# Designing a minibinder for phosphohistidine phosphatase SixA

How does a small helical protein grip a surface made mostly of loops, with mixed charges and few large hydrophobic side chains? This site on the phosphohistidine phosphatase SixA, from Oceanospirillaceae, poses that problem. Its polar groups are already well served by water, and a binder that covers them has to offer something in exchange.

Target sequence: MRIAIVRHGEASYGADSDAQRQLTDYGRKQAKSTGTQLKDWCTEHTKLLHSPFERTSETASIISQELGIDAIPLPVLQAGTPFQKIIEWLQNTTETDVILVSHNPMVTEITNALVYGVEAVSQPRLVFDTGYACCLECEYPGTGCVELIKRIIP

Starting binder, 65 residues: GLEEIREKIVRVLMRKRGLSRKKAERFADEKIREGREAYPEAEDIEVKVFAFALLQDDINPYEGF

Predicted starting complex, target first:
């Protein structure tokens, strides 16, 4: 299974609610850079899935334009989902190649849990700034069973 | 309790993100709800919710607040 974990680009505070925060111009440049760098990671089977929040939807839309694949909302990626439920989704999906666009701290939690084990969730060995991505590969997405292949810095 | 953590989150959002108190309260309430959902069985729920709220906005929850 191939998994790319992406944190949304930088977002502004101009909106009336947190869920409606939009990307800044810099955040859009981050998303485009990350999307361009994901071209070498993608296959013909890649699905681009994103949190329904405005900033993650916009990040995914920009990546969609770079990769030429549709962006599909996946509610389990929204802020406030326990990281264990996202890992459970990965373990139960029929998809073989996914890009997941989500939020901190969840992207940090799931990536550290998958690569280093659940103990690393409280002591993370890697962190995500806005627009960062981690490209992961495994036979099965078990905790501590996943290989970090590369990091993308926008 | 959670009411004390709410006030801390509000003050940090006002200071670090320049939000009005009214807007910071709305954002804090959304983040607290999400954090409680993220850690439904946490024994240290106040600590986890505080960290969740701040890390979402790139604010280090472990700096001396």
């Amino acid at each position: 299974m191939r998994i790319a974990i992406v944190r949304h680009g930088e977002a502004s505070y101009g909106a009336d609610s947190d869920a409606q925060r939009q990307l800044t111009d810099y955040g859009r440049k981050q998303a485009k850079s990350t999307g361009t760098q994901l071209k070498d990671w993608c296959t013909e089977h890649t699905k681009l899935l994103h949190s329904p929040f405005e900033r993650t939807s916009e990040t995914a839309s920009i990546i969609s334009q770079e990769l030429g694949i549709d962006a599909i909302p996946l509610p389990v990626l929204q802020a406030g989902t326990p990281f264990q439920k996202i890992i459970e989704w990965l373990q139960n999906t029929t998809e073989t190649d996914v890009i997941l666009v989500s939020h901190n701290p969840m992207v940090t939690e799931i990536t550290n849990a998958l690569v280093y084990g659940v103990e690393a969730v409280s002591q993370p060995r890697l962190v995500f700034d806005t627009g960062y991505a981690c490209c992961l590969e495994c036979e099965y997405p078990g905790t501590g069973c996943v290989e970090l292949i590369k990091r993308i810095i926008p | 309790g959670l009411e004390e953590i709410r006030e801390k989150i509000v003050r940090v959002l006002m200071r670090k993100r320049g939000l009005s108190r009214k807007k910071a309260e709305r954002f804090a309430d959304e983040k607290i709800r999400e954090g409680r959902e993220a850690y439904p069985e946490a024994e240290d729920i106040e600590v986890k919710v505080f960290a969740f709220a701040l890390l979402q906005d790139d604010i280090n929850p472990y700096e001396g607040f």

Nothing here is measured by experiment; structures and binding effects alike are computational predictions. A script chooses the substitutions, and each design is built on and compared with the best so far, called the template.

## Design 1: R17N

Is the R17N variant predicted to bind less well than the template? Yes, weaker binding is predicted. Arg17, in the binder's first helix, lies against target Tyr13 and hydrogen-bonds to it. With asparagine, the binder cannot be placed reliably, suggesting that this particular sequence depends on arginine's contacts. The starting binder remains the template.

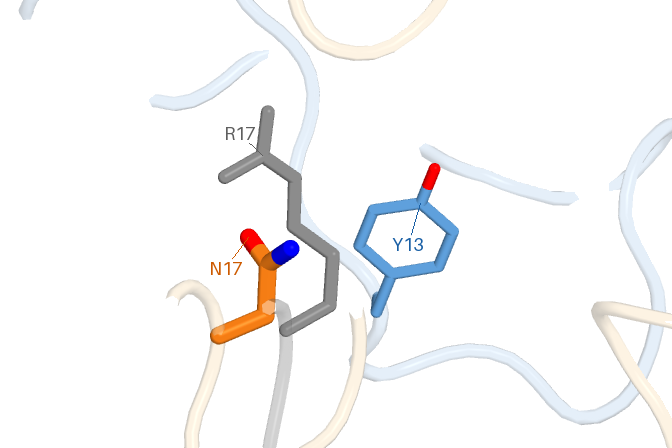
R17N beside target Tyr13, with the old side chain in gray, the new one in orange and the target in blue. The close-ups each come from a single predicted structure, whose polar contacts are dashed; the description keeps to bonds found in a majority of the models.

## Design 2: F27A and Q56L

Are F27A and Q56L together positive, negative or null for predicted affinity? Strongly negative, most likely. Phe27, in the binder's second helix, rests against target Tyr13, Ser17, Asp18 and Arg21. Gln56, in the third, hydrogen-bonds to target Arg55 and, through its backbone, to target Arg7. The variant has no dependable binding mode and is dropped. Losing the broad ring, the polar amide or both could be responsible.

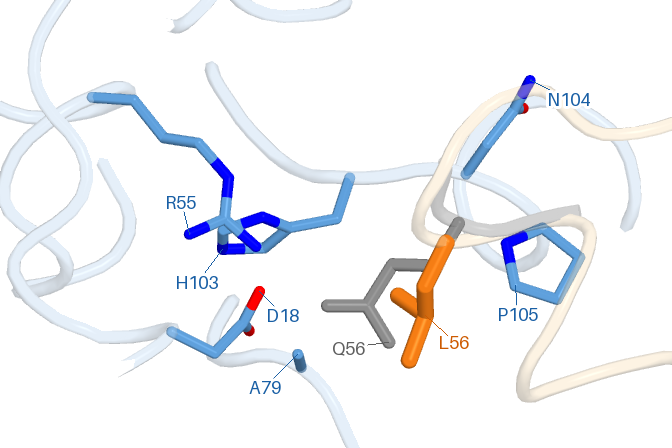
Q56L, overlaid on the template's pose, with target residues including Asp18, Arg55 and Asn104.

## Design 3: P40D

Is predicted binding lost with P40D? Yes, it declines. Pro40, in a binder loop, only grazes target Pro82, and aspartate makes no lasting target contact. So small a contact explains little, though proline's rigidity may help shape the loop. The template keeps Pro40.

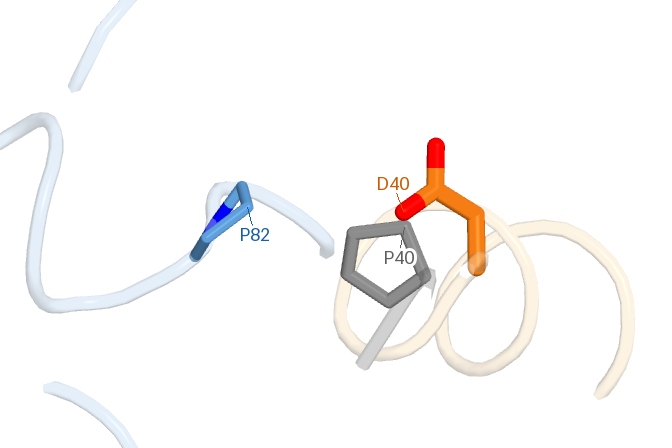
P40D near target Pro82.

## Design 4: E37K

Is the E37K variant expected to bind worse? No, better. Glutamate and lysine alike just brush target Gly80 and Pro82 from the binder's second helix, so direct contacts do not explain the gain. Reversing the charge may suit a site with several acidic residues. E37K enters the template.

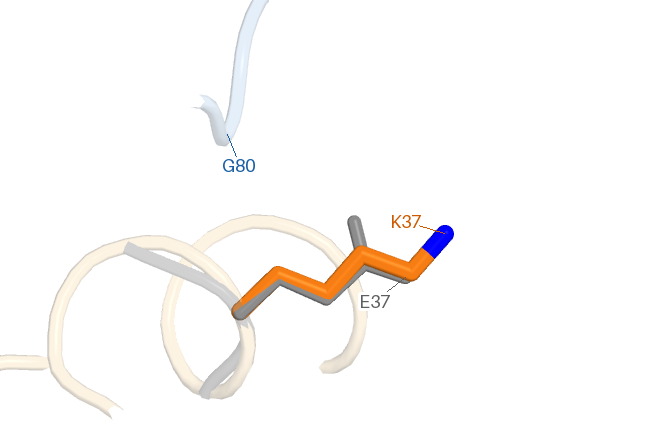
E37K near target Gly80.

## Design 5: R26Y and E34D

Is weaker binding expected with R26Y and E34D? No, comparable binding is predicted. In the binder's second helix, Tyr26 trades arginine's hydrogen bond to the target's Asp16 backbone for contact with Ser17. Binder Asp34 keeps target Ala79, loses Phe53 and remains near the like-charged Asp18.

Elsewhere, binder Lys31 gives up its salt bridge with target Asp18 and hydrogen-bonds to target Tyr13, while binder Arg17 loses its bond there. Binder Glu30 no longer crowds the charge of Asp18. These changes may cancel, and the template stands.

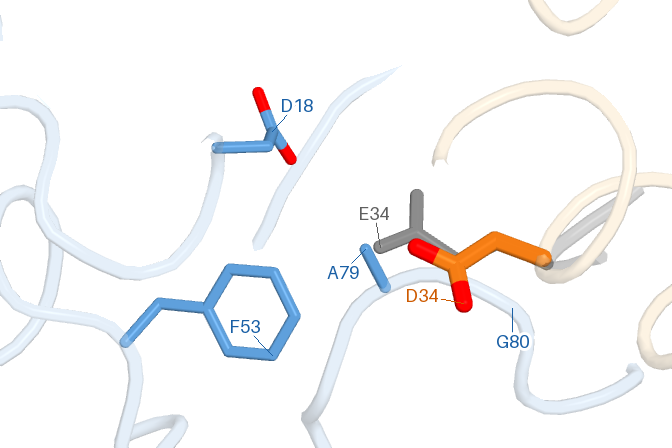
E34D among target Asp18, Phe53, Ala79 and Gly80.

## Design 6: D57A

How does D57A rate for predicted affinity: positive, negative or null? Strongly negative, most likely. Asp57, in the binder's third helix, touches and hydrogen-bonds to target Tyr13 and forms a salt bridge with target Arg21. Alanine leaves the binder without a credible placement. The carboxylate's bonds apparently outweigh any repulsion from nearby target Asp18, and the template is unchanged.

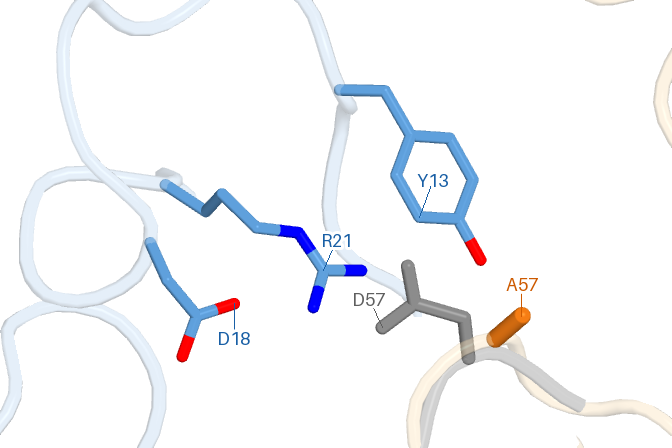
D57A with target Tyr13, Asp18 and Arg21.

## Design 7: E30K and A38E

Is modelled binding lost with E30K and A38E? Yes, it falls sharply. In the binder's second helix, Glu30 meets target Ser17 and Asp18 and hydrogen-bonds to the latter's backbone. Binder Ala38 nestles against target Gly80, their backbones hydrogen-bonded. The variant's position is uncertain, and it is discarded. Such a close approach may leave no room for glutamate, although E30K could also contribute.

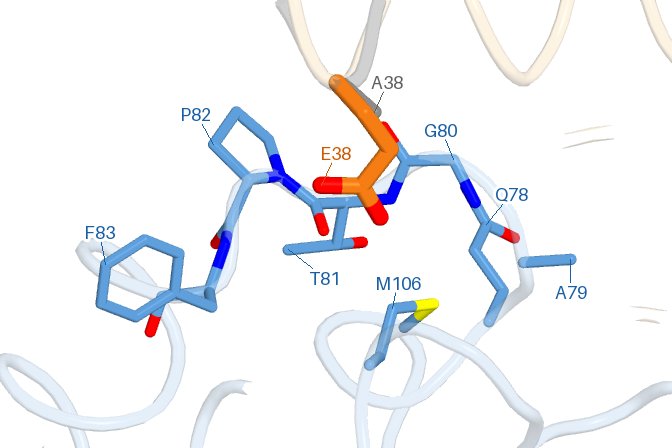
A38E, overlaid on the template's pose, with target Gln78 through Phe83 and Met106.

## Design 8: V12I and E34D

Is the variant with V12I and E34D predicted to bind worse? No, better. Position 12, in the binder's first helix, has no persistent target contact with either side chain. Binder Asp34 keeps target Ala79, loses Phe53 and this time avoids the negative charge of Asp18. Less repulsion or better internal packing by isoleucine could help, but neither substitution is tested alone. Both join the template.

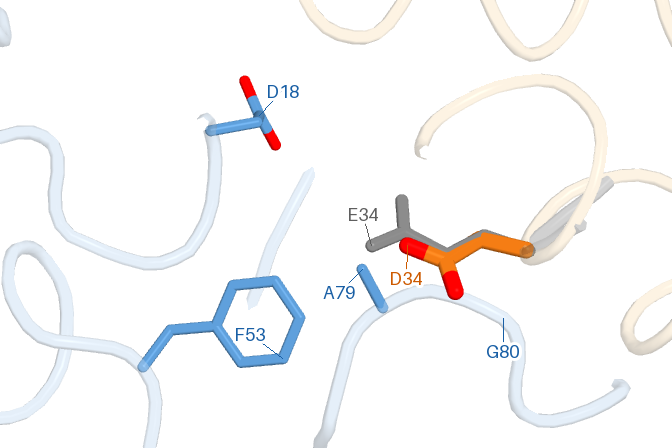
E34D with target Asp18, Phe53, Ala79 and Gly80.

## Design 9: R17N

Is R17N expected to weaken binding on the present template? No, better binding is predicted. Binder Asn17 loses arginine's hydrogen bond to target Tyr13 but still touches the residue. Binder Leu13 now meets Tyr13 too, and binder Lys31 hydrogen-bonds to it, leaving its salt bridge with target Asp18. That aspartate now has binder Asp34 nearby in place of Glu30, and Asp34 loses target Ala79.

R17N is carried forward. The template has acquired E37K, V12I and E34D since Design 1, and this background may let other residues take over arginine's role.

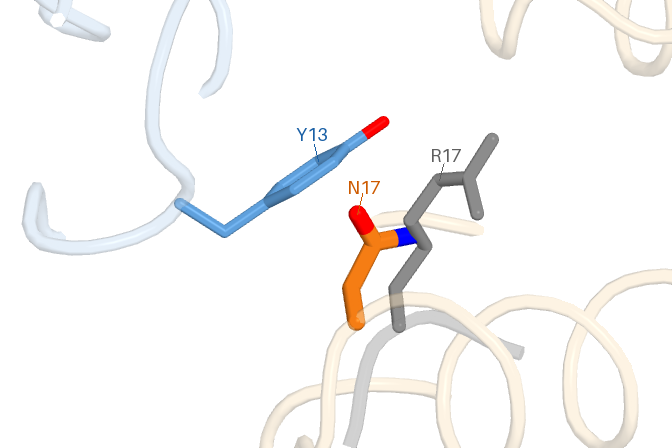
R17N beside target Tyr13.

## Design 10: K37S and P40L

Are K37S and P40L positive, negative or null for computed affinity? Very negative, most likely. Binder Lys37 and Pro40 both skim target Pro82, with Lys37 also near Gly80, yet replacing them leaves no well-defined complex. Those light contacts hardly explain it. Lost loop rigidity would agree with P40D, but lost charge may matter too. Neither substitution is kept.

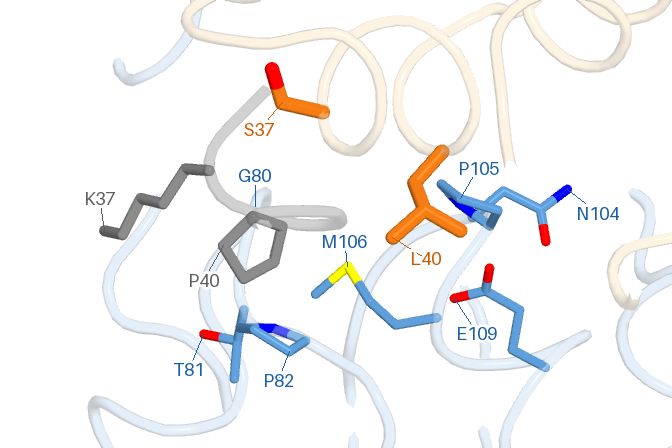
P40L and K37S, overlaid on the template's pose, with target residues including Gly80, Pro82 and Glu109.

## Design 11: K23Y and Y62W

Is predicted binding lost with K23Y and Y62W? Yes, it declines steeply. Lys23, in the binder's second helix, hydrogen-bonds to the target's Tyr13 backbone, whereas tyrosine merely grazes target Asp16. In the binder's tail, Trp62 rests on target Pro124 as tyrosine does. Binder Leu55 also loses its packing and backbone hydrogen bond with target Asn104. The damage cannot be assigned to one substitution, and both are dropped.

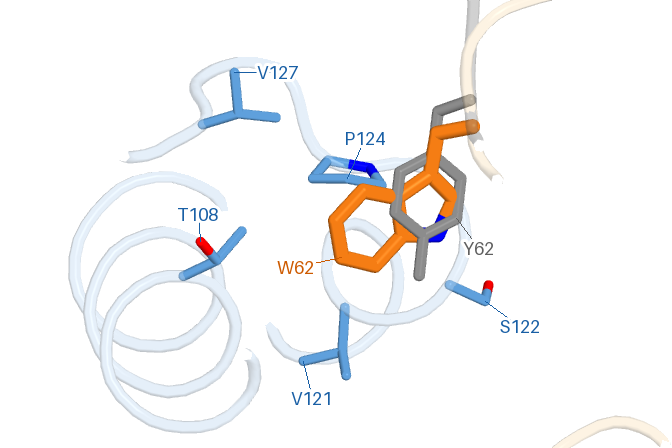
Y62W with target Thr108, Val121, Ser122, Pro124 and Val127.

## Design 12: L2M

Is the L2M variant expected to bind worse? No, about equally. Neither leucine nor methionine engages the target steadily from the start of the binder's first helix, so this hydrophobic exchange probably leaves the interface alone. The template keeps Leu2.

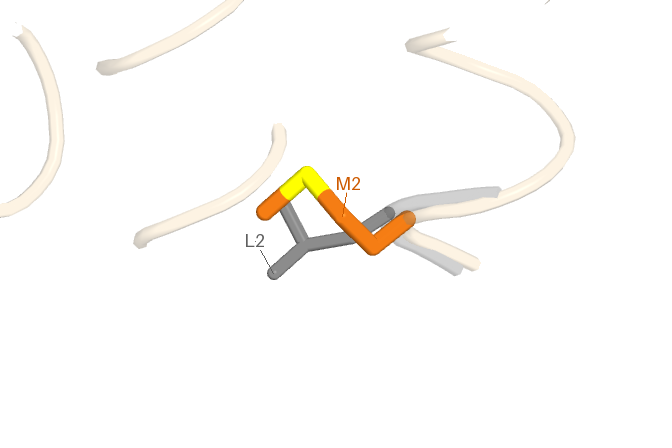
L2M, with no target residue close enough to draw.

## Design 13: K23L

Is the K23L variant expected to bind less well? Yes, weaker binding is predicted. Binder Lys23 donates a hydrogen bond to the target's Tyr13 backbone, while leucine makes only glancing contact with target Tyr13 and Ala15. Together with K23Y, this suggests that the loop suits a long, flexible donor. Lys23 stays.

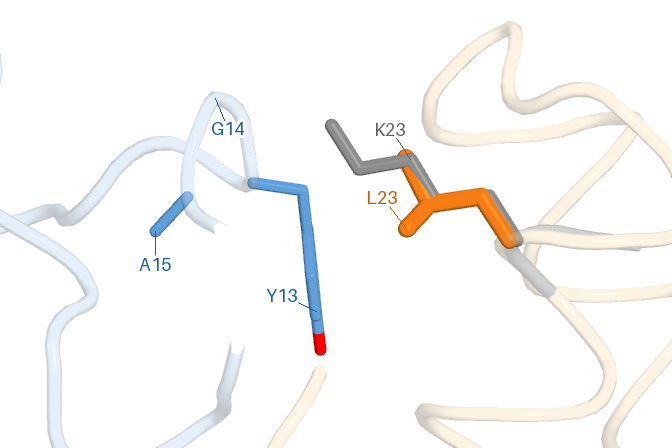
K23L beside target Tyr13, Gly14 and Ala15.

## Design 14: Y39W and Q56R

How do Y39W and Q56R rate for predicted affinity? Strongly negative, most likely. Binder loop residue Tyr39 leans on target Glu109 and hydrogen-bonds to it, and the binder's Gln56 backbone bonds to target Arg7. No trustworthy placement emerges for the variant. Tryptophan lacks tyrosine's hydroxyl, and arginine brings positive charge toward target Arg7 and Arg55, so either could hurt. The template stands.

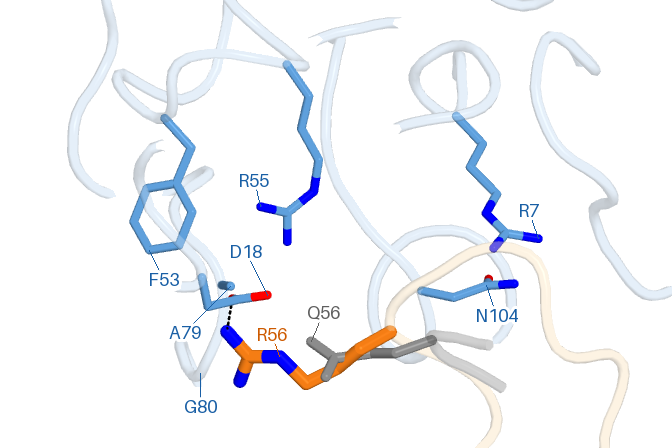
Q56R with target residues including Arg7, Asp18 and Arg55.

## Design 15: Q56T and D57E

Is modelled binding lost with Q56T and D57E? No, it is gained. Binder Thr56 preserves the backbone hydrogen bond to target Arg7, and Glu57 still touches and hydrogen-bonds to target Tyr13. Binder Asp34 regains target Ala79, while binder Leu55 loses a backbone bond to Arg7. The contacts offer no clear cause, though the altered side-chain lengths may improve the third helix's fit. Both substitutions enter the template.

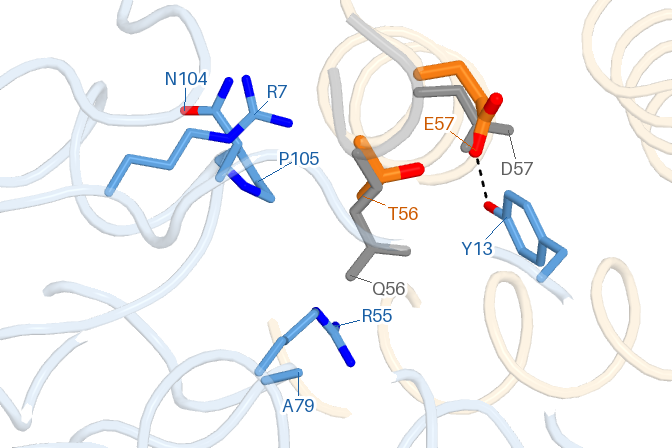
Q56T and D57E with target residues including Arg7, Tyr13 and Arg55.

## Design 16: F27Y and L55Q

Is the variant with F27Y and L55Q predicted to bind worse? Yes, far worse. Binder Tyr27 retains phenylalanine's contacts and adds a hydrogen bond to the target's Ala15 backbone. Gln55, in the binder's third helix, keeps target Pro105 but loses both packing and a backbone bond with Asn104.

Binder Lys23 gains bonds to the backbone of target Gly14 and Ala15. However, binder Leu13 and Lys31 lose their contacts with target Tyr13, binder Tyr39 stops packing against target Glu109, and binder Glu30 nears the like-charged target Asp18. The new hydrogen bonds apparently cannot repay these costs, and the pair is dropped.

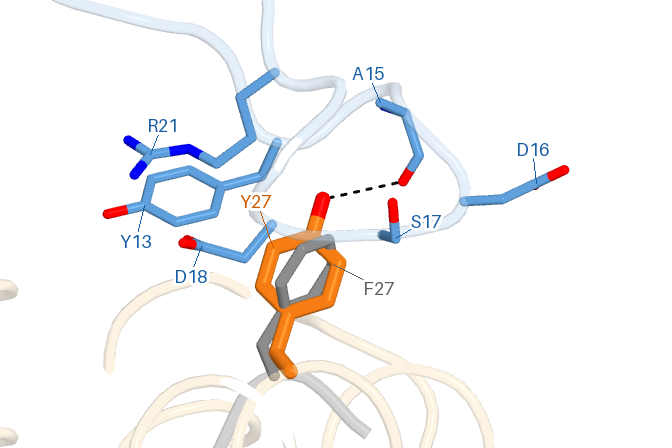
F27Y among target Tyr13, Ala15, Asp16, Ser17, Asp18 and Arg21.

## Design 17: L55F

Is weaker binding predicted with L55F? No, comparable binding is expected. Binder Phe55 covers target Asn104 and Pro105 and extends to Thr108, but lacks leucine's backbone bond to Asn104. Binder Tyr62 gains target Ser122, while binder Asp34 loses target Ala79. Broader packing may simply offset the losses. Leu55 stays.

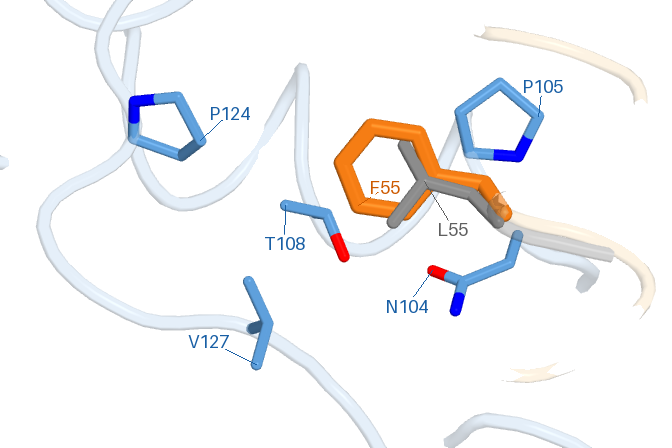
L55F with target Asn104, Pro105, Thr108, Pro124 and Val127.

## Design 18: L13M and E30D

Are L13M and E30D positive, negative or null for predicted affinity? Negative, most likely. Met13, in the binder's first helix, touches target Tyr13 as leucine does. Binder Asp30 keeps its packing and hydrogen bond with target Asp18 but no longer reaches Ser17. Shorter reach is a plausible cause, though methionine may contribute. Neither is kept.

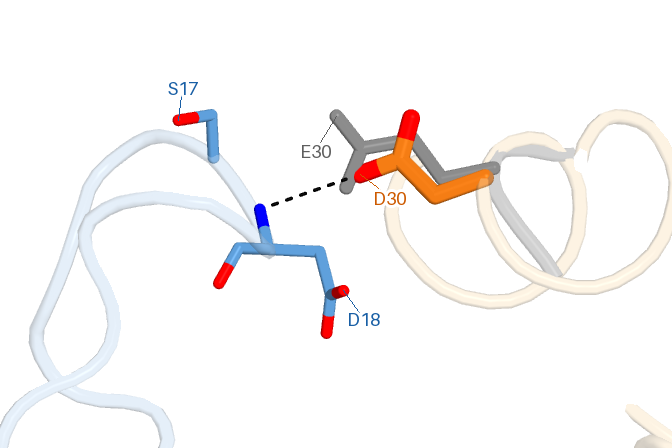
E30D beside target Ser17 and Asp18.

## Design 19: L19Y

Is predicted binding lost with L19Y? Yes, it declines greatly. Leu19, in the loop after the binder's first helix, sits against target Tyr13. With tyrosine, the binder has no convincing placement, perhaps because the larger ring crowds the side chains gathered there. The template keeps Leu19.

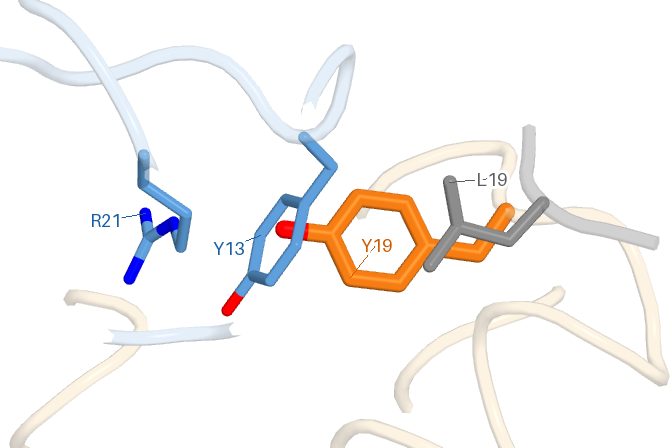
L19Y, overlaid on the template's pose, with target Tyr13 and Arg21.

## The resulting binder

Design 15 is the best overall and is predicted to bind far better than the start. It carries V12I, R17N, E34D, E37K, Q56T and D57E.

Final sequence: GLEEIREKIVRILMRKNGLSRKKAERFADEKIRDGRKAYPEAEDIEVKVFAFALLTEDINPYEGF

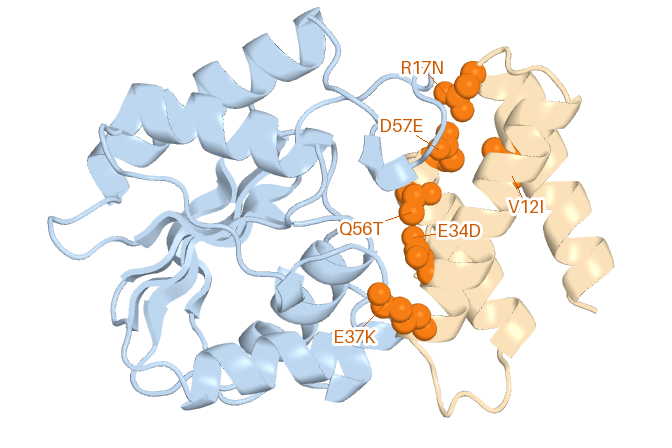
The whole final complex, with the target in pale blue, the binder in pale orange and side chains that differ from the start as orange spheres.

## What this target wants from a binder

The predictions favor surrounding target Tyr13. Binder Leu13, Asn17, Leu19 and the aromatic Phe27 supply packing, while Lys31 and a carboxylate at 57 supply hydrogen bonds. Long polar side chains at binder positions 23, 26 and 30 reach the backbone of the same stretch of the target. The choice at binder position 17 depends on context, with asparagine favored only after other substitutions.

Across the rest of the site, the favored binder sets a small Ala38 against target Gly80, Tyr39 against target Glu109, and hydrophobic Phe52 and Leu55 against target Pro105, with phenylalanine serving about equally at 55. Binder Asp58 and the backbone at 56 hold target Arg7, and binder Tyr62 rests on target Pro124. The binder's Lys37 and Pro40 are favored despite scant contact.

The predictions argue against removing the binder's donor at 23, proline at 40 or acid at 57, and against tyrosine at 19. Alanine at 27, glutamate at 38, glutamine at 55 and leucine or arginine at 56 also warrant caution, although each appears only alongside another substitution.